Client: The target is a DUF1990 domain-containing protein from Nocardiaceae: MSVVTPPVVRQHGISDDLLALTTLTDIAYIDCHVLETTTATTRTAQQWAHAIMADVPDTIRDQLAAAWSRIELDLHPGAPDTVAGWRIALATPERVVLRANSGLGFHGELVVEVDDGTVRIATFVAMGESWTPAAWFSIVPGHLAFVRSLLERAGQRATGPAL

The starting minibinder is: SLEEIIREERKEVLIDMIKDLVKNEDEKSTREKTKKRILKMHFLILSYEEQLEVLRRVEKEYGDEEMIEFVLEVLKEVREVKEEEKKKEKK

The two are predicted to dock like this:
Amino acid sequence: MSVVTPPVVRQHGISDDLLALTTLTDIAYIDCHVLETTTATTRTAQQWAHAIMADVPDTIRDQLAAAWSRIELDLHPGAPDTVAGWRIALATPERVVLRANSGLGFHGELVVEVDDGTVRIATFVAMGESWTPAAWFSIVPGHLAFVRSLLERAGQRATGPAL
Amino acid sequence: SLEEIIREERKEVLIDMIKDLVKNEDEKSTREKTKKRILKMHFLILSYEEQLEVLRRVEKEYGDEEMIEFVLEVLKEVREVKEEEKKKEKK
């Protein structure tokens, strides 16, 4: 029987546990979105990452590509060992670390973590020596809306009927 | 609305960061420096009016002089960053 999932919420504060997820240094931006679902452990973290950001309708794919192009992320869509063009830096059943560097001089990392009943996606941005982060911060409101919606969609598809 | 939720969350996240940094009795200075950098950058994305809103909420909801002084110091540093940005843009 299907289970009603609560809405995705943003994790507040910056705990040491959250900071421990990133492999980047000199972090200047962080967010973390949480989905509580009984289906959390039915997928690996990498499978969740695919559901969140790769197995999406063409309109969403185009919107993501446009947003990522605006901050000049160096993505390799279709390449092996990527999710939606983000390079897989580490993958275990419970955690996948995705990396992409920006031509604007900052470094991005997405971390998907799965535990009993919970799926999280965290965003980390490190600013390089040249700190002009305006391009990243100009898209932050859109990014926050996207990541919430993508995680919600992935959760709904995990509990819904097969396509 | 989703926009209202996101706007409120940005301020709530900042307030929780402030509480963590002011009342954390620990730790390794590297972690503290990282959290402070993140706090400053999150303030940078707020408008002046939004920055004042965070200050007002800290004053009203907590009344903690230490938190208020911390926020004022961070906002001073944020202004210094914005002044440096203006100098670079004029080159």

Consultant: Every structure here is predicted, and each verdict on binding is computed from those structures rather than measured.

Client: Take E9W/V81I. Binder Glu9, in helix 1, forms a salt bridge with target Arg148, and binder Val81, in helix 4, rests on target Trp131. Does the pair sacrifice binding strength?

Consultant: Yes, predicted strength falls, and no reliable bound arrangement emerges. Tryptophan cannot supply the negative charge that paired with Arg148, a plausible cause, though the edits are not separated. The starting design remains the template.

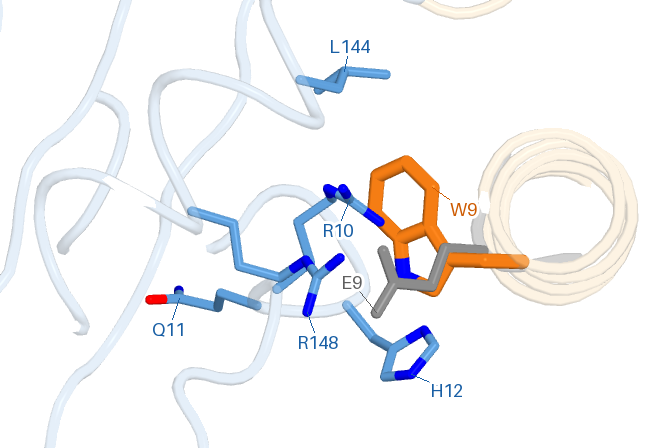
E9W beside target Arg10, His12 and Arg148, with the old side chain gray, the new one orange and target residues blue. Throughout, dashed lines are the polar contacts of just the one model drawn; a bond that most other predictions lack is treated as absent in the text.

Client: Does V81A alone, shortening that side chain against target Trp131, compromise binding relative to the template?

Consultant: No, it roughly matches it in the predictions. Ala81 has no lasting contact with the target, so the Trp131 contact seems dispensable. The template keeps valine.

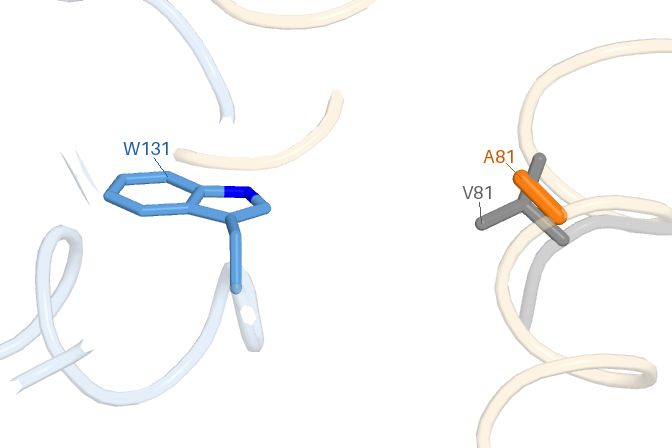
V81A with target Trp131.

Client: Binder His42, in helix 2, lies against target Tyr29 and hydrogen-bonds to the backbone of target Ile30. Is binding impaired by H42M?

Consultant: Yes, predicted binding is severely impaired, with no trustworthy placement of the binder. Methionine offers greasy bulk but cannot replace histidine's hydrogen bonding, which probably helps register the helix against this target strand.

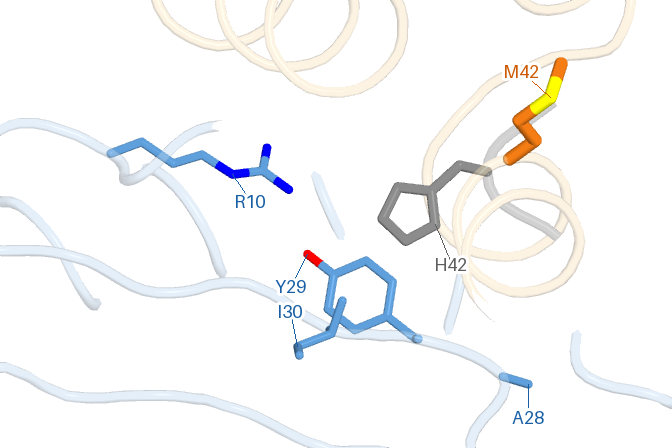
H42M, overlaid on the template's pose, with target Arg10, Tyr29 and Ile30.

Client: Binder Ile38, also in helix 2, nestles among target Ile14, Ile27, Ala28 and Ile30. Which binds more tightly, the I38E variant or the template?

Consultant: The template, by a wide predicted margin; the variant finds no convincing pose. Burying a carboxylate among these nonpolar side chains would cost it its surrounding water and offer no compensating charge.

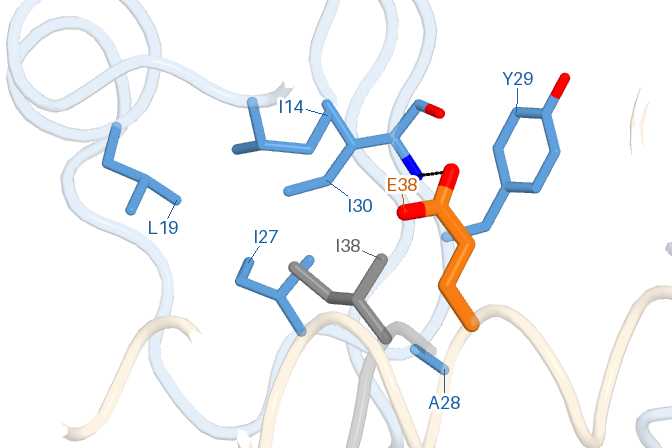
I38E amid target Ile14, Ile27, Ala28 and Ile30.

Client: E9R/V13A changes the binder's partner for target Arg148, along with binder Val13, which touches target Arg10 and His12. Does it bring about stronger binding?

Consultant: No, modelled binding weakens sharply, and the docking becomes uncertain. Arginine at position 9 would face a like charge, while alanine would cover less of the target loop. Either could be responsible, or both.

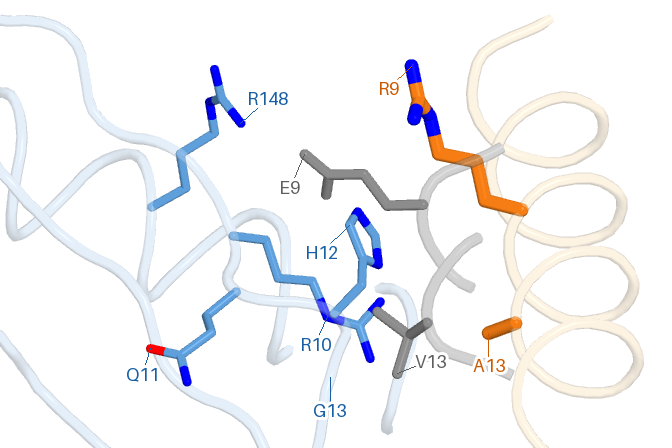
E9R/V13A near target Arg10, His12 and Arg148.

Client: Binder Ile6, in helix 1, leans on target Leu144 and Ala145, and binder Ile38 occupies that nonpolar patch. Is I6V/I38Y better, worse or the same as the template?

Consultant: Much worse, as predicted, and without a dependable pose. Tyrosine's large ring and hydroxyl may not fit where isoleucine sits, and valine shortens the reach toward the target helix. Their shares of the loss are unknown.

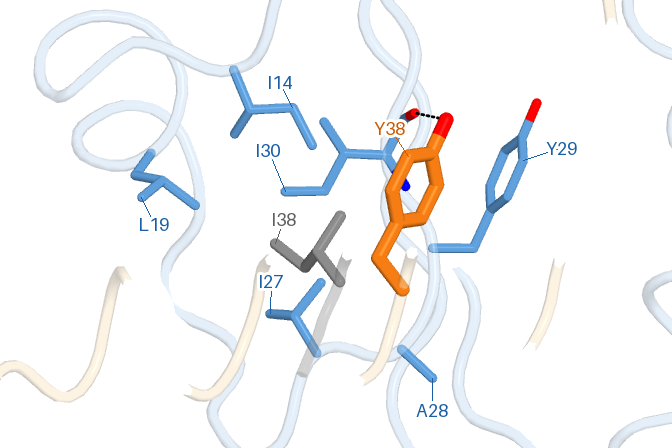
I38Y with target Ile14, Ile27, Ala28 and Ile30.

Client: Binder Lys88, in helix 4, makes no persistent contact with the target. Does K88R sacrifice binding strength?

Consultant: No, computed strength is about preserved. Arginine keeps the charge and likewise stays unengaged, so there is little to change. The edit is not retained.

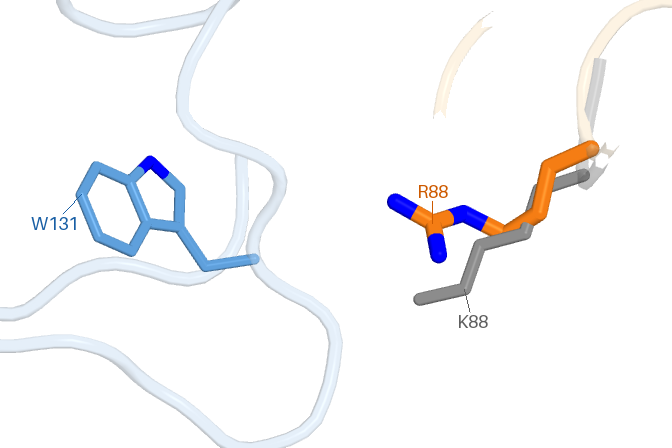
K88R with target Trp131.

Client: Binder Met17, in helix 1, touches target Ile14. Does M17L compromise binding relative to the template?

Consultant: No, it is a predicted improvement and becomes the template. Leu17 still meets Ile14, and may do so more economically, being less flexible and favorable in helices. Elsewhere, binder Glu9 gains a hydrogen bond to the target's Arg10 backbone, while binder Asp16 loses its hydrogen bond to target His12 and binder Lys35 leaves Ile14. The benefit could therefore involve a wider adjustment.

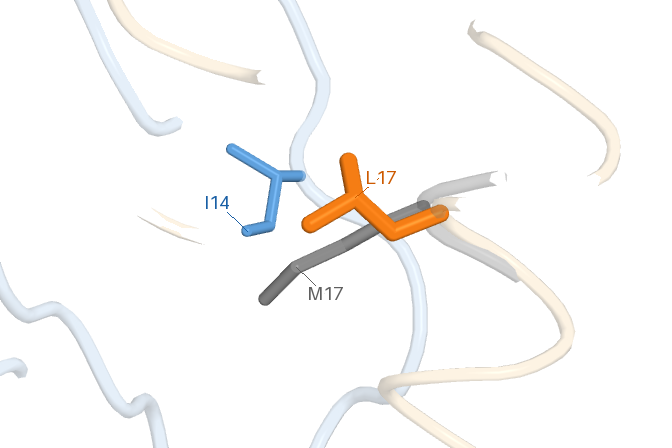
M17L against target Ile14.

Client: I6V/M41E trims the binder side chain on target Leu144 and Ala145, and replaces Met41 in helix 2, which contacts target Ala28, Trp131 and Phe137. Is binding impaired?

Consultant: Yes, heavily, according to the prediction, which cannot settle on a bound position. Glutamate would bring charge to a largely aromatic, nonpolar surface that flexible methionine suits. That is my main suspect, but I6V accompanies it.

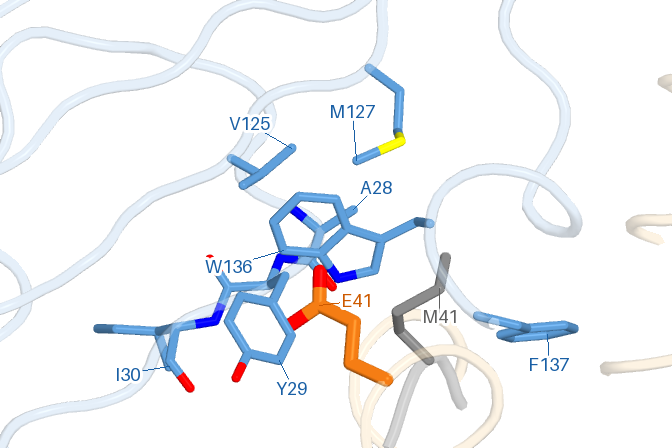
M41E, overlaid on the template's pose, with target Ala28, Trp136 and Phe137.

Client: In helix 2, binder Lys35 touches target Leu19. Binder Arg37 touches target Asp26 and Ala28 and hydrogen-bonds to the Ile27 backbone. Which binds more tightly, K35F/R37L or the template?

Consultant: The template is expected to, by far, and the variant has no credible docking. Leucine's side chain cannot make that hydrogen bond, and together the edits remove positive charge near target Asp16 and Asp26. This region seems to need more than nonpolar packing.

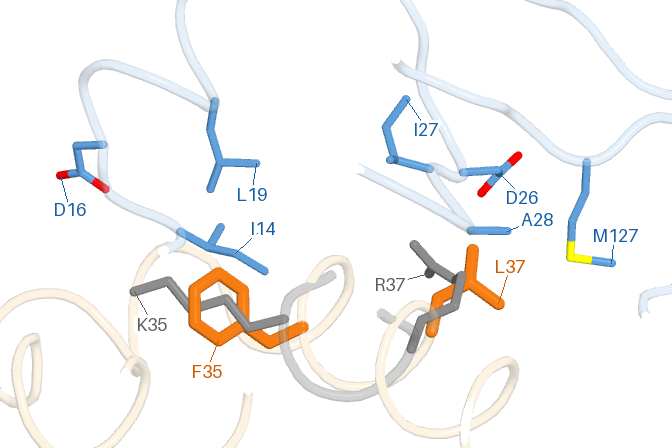
K35F/R37L with target Asp16, Leu19, Asp26 and Ile27.

Client: R37L/I38F changes that same binder arginine and the neighboring isoleucine, which sits among the target's nonpolar residues. Does stronger binding result?

Consultant: No, predicted binding drops steeply, again with the pose unresolved. Phenylalanine is hydrophobic, but its flat ring may be the wrong shape here. Because Arg37's hydrogen bond also goes, that remains conjecture.

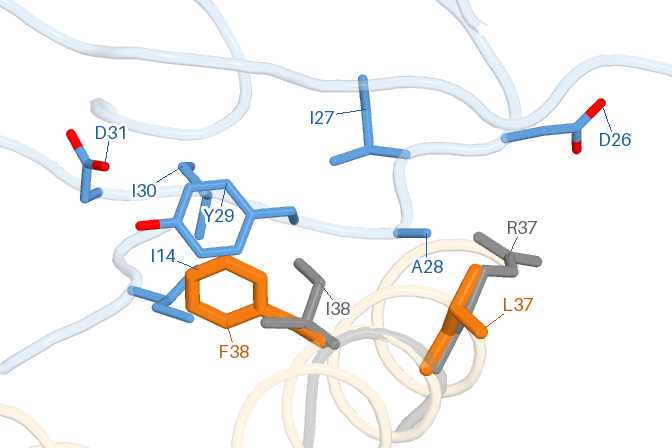
R37L/I38F, overlaid on the template's pose, with target Ile14, Asp26, Ile27 and Ile30.

Client: I38Q/E85R pairs another replacement of that isoleucine with a change at binder Glu85, in helix 4, which only grazes target Pro133 and Ala134. Better, worse or the same?

Consultant: Far worse in the model, with no secure placement. Glutamine is neutral, but its amide would still want hydrogen-bond partners in a greasy site. E85R may contribute, yet every variant replacing Ile38 has fared badly, suggesting that both shape and hydrophobicity matter.

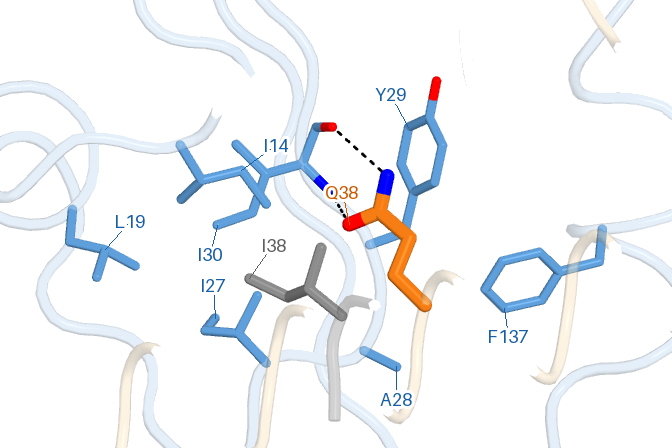
I38Q among target Ile14, Ile27, Ile30 and Phe137.

Client: In helix 1, the binder's Arg10 lies on target Leu144, and the binder's Asp16 skims target His12, Gly13 and Ile14. Does R10Y/D16N sacrifice binding strength?

Consultant: No, predicted strength improves, and both edits enter the template. Tyr10 keeps the Leu144 contact, and Asn16 settles against His12. An aromatic ring may cover leucine better than a charged side chain does, and a neutral amide may sit more easily against the loop. Neither can be credited individually.

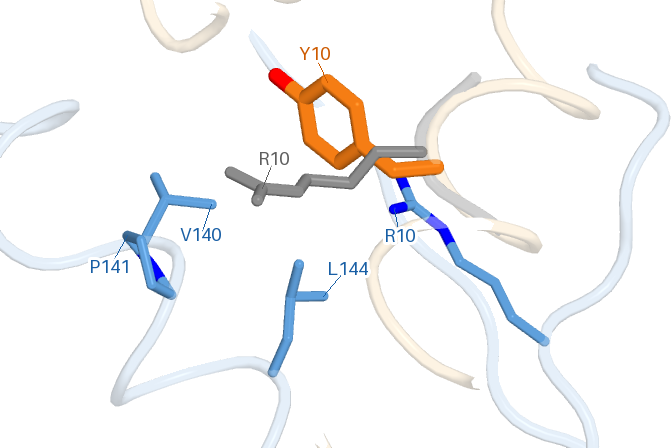
R10Y with target Val140, Pro141 and Leu144.

Client: In this template, binder Val81 has no regular target contact, while binder Glu85 rests on target Pro133. Does V81I/E85V compromise binding?

Consultant: No, the pair improves computed binding and is carried forward. Val85 stays on Pro133, plausibly a better match for its nonpolar ring than glutamate. Ile81 remains unengaged, so contacts reveal no role for it, although an indirect one is possible. Its presence here also makes E9W the likelier culprit in the earlier E9W/V81I loss.

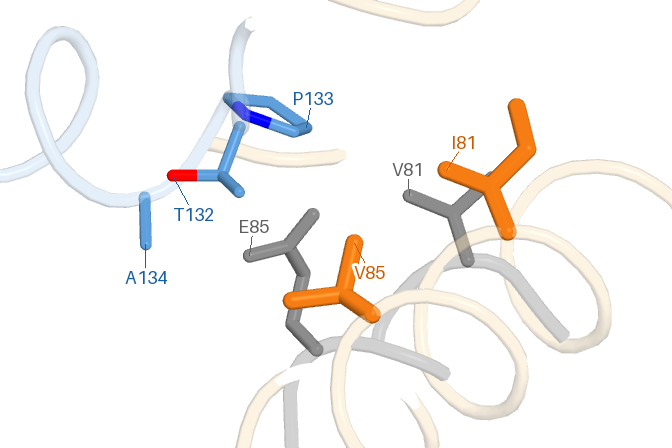
V81I/E85V with target Thr132, Pro133 and Ala134.

Client: Binder Ile45, in helix 2, contacts target Tyr29, Phe137 and Val140; binder Lys60, in helix 3, has no steady partner on the target. Is binding impaired by I45A/K60E?

Consultant: No, it is predicted to be roughly preserved, and the template stands. Ala45 keeps only Phe137, and Glu60 stays clear of the target. Binder Leu44 picks up target Pro133, perhaps offsetting the lost packing. Touching a broad surface evidently need not make a side chain essential.

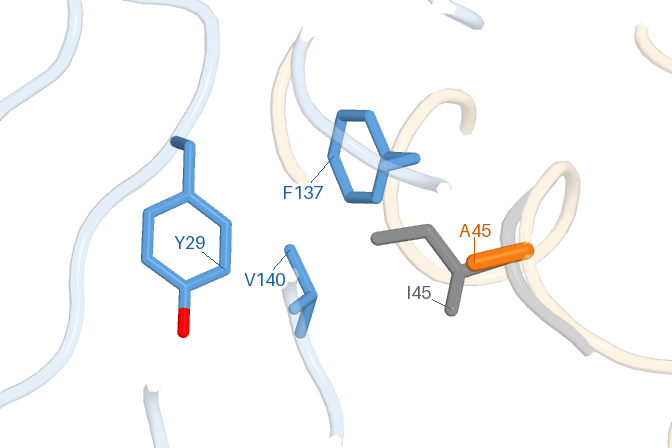
I45A with target Tyr29, Phe137 and Val140.

Client: Binder Leu2 just brushes target Ala145 and Arg148, and binder Ile6 sits on target Leu144 and Ala145. Which binds more tightly, L2T/I6V or the template?

Consultant: The template, in the predictions. Thr2 makes no sustained contact, and Val6 keeps Leu144 but loses Ala145. Smaller side chains probably cover this target helix less well, and both edits can make the binder's own helix less stable. The loss is milder than with I6V/I38Y or I6V/M41E, hinting that the other edits mattered there.

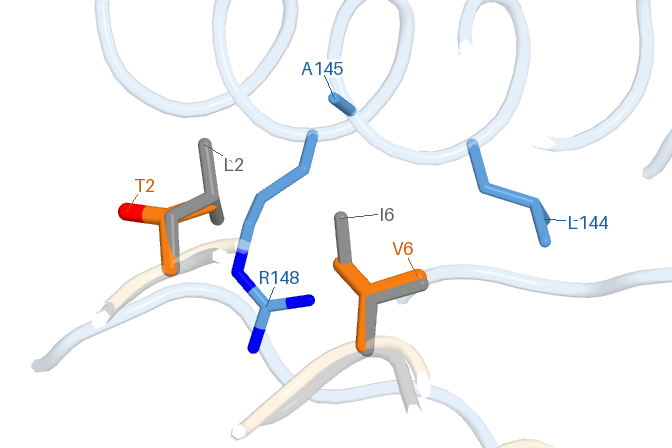
L2T/I6V with target Leu144, Ala145 and Arg148.

Client: Binder Ile5, in helix 1, scarcely reaches target Arg148, and binder Glu61, in helix 3, has no consistent target contact. Does I5E/E61K bring about stronger binding?

Consultant: No, predicted binding weakens. Glu5 forms a salt bridge with Arg148, binder Met41 and Leu44 gain contact with target Pro133, and Lys61 remains unengaged. These contacts do not explain the decline; an added salt bridge is no guarantee of improvement.

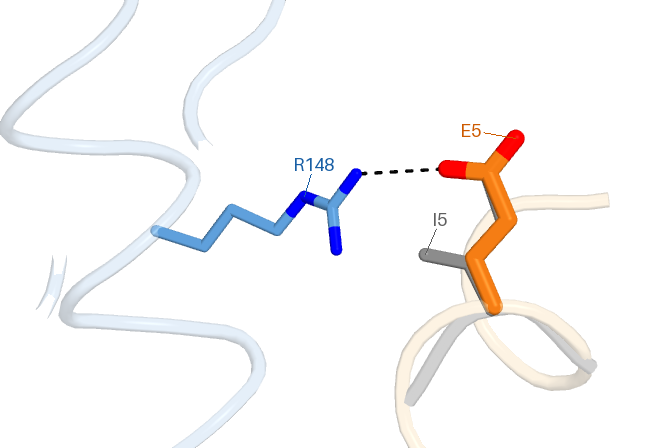
I5E beside target Arg148.

Client: Which design is best overall?

Consultant: The template carrying R10Y/D16N/M17L/V81I/E85V. It has a confidently modelled interface and is predicted to bind far better than the start.

Its sequence is: SLEEIIREEYKEVLINLIKDLVKNEDEKSTREKTKKRILKMHFLILSYEEQLEVLRRVEKEYGDEEMIEFVLEVLKEVREIKEEVKKKEKK

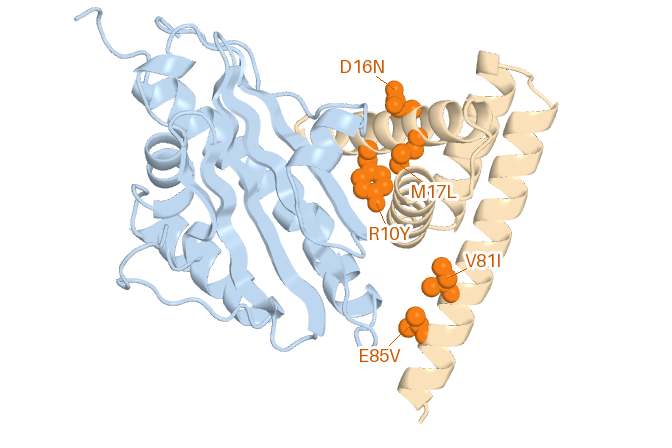
The final complex, with the target pale blue, the binder pale orange and side chains that differ from the start as orange spheres.

Client: What does this target want from a binder?

Consultant: In helix 2, the predictions most clearly favor a branched, nonpolar Ile38 against target Ile27, Ala28 and Ile30, and a hydrogen-bonding His42 by target Tyr29. In the final model, that histidine's hydrogen bond goes to target Arg10. With less direct evidence, they favor nonpolar Met41 on target Phe137, Arg37 reaching the target's Ile27 backbone, and positive charge near target Asp16, supplied by binder Arg31 and Lys35.

In helix 1, they favor acidic Glu9 opposite target Arg148, Ile6 and Tyr10 covering target Leu144, Val13 and neutral Asn16 against target His12, and Leu17 on target Ile14. In helix 4, nonpolar Val85 appears to suit target Pro133. Binder positions 45, 60, 81 and 88 look more forgiving.

The predictions argue against polar or aromatic replacements at binder position 38, charge at 41, trading the polar side chains at 9, 37 or 42 for hydrophobic ones, and shrinking 2 and 6 together. Apart from I38E and H42M, those warnings rest on paired edits.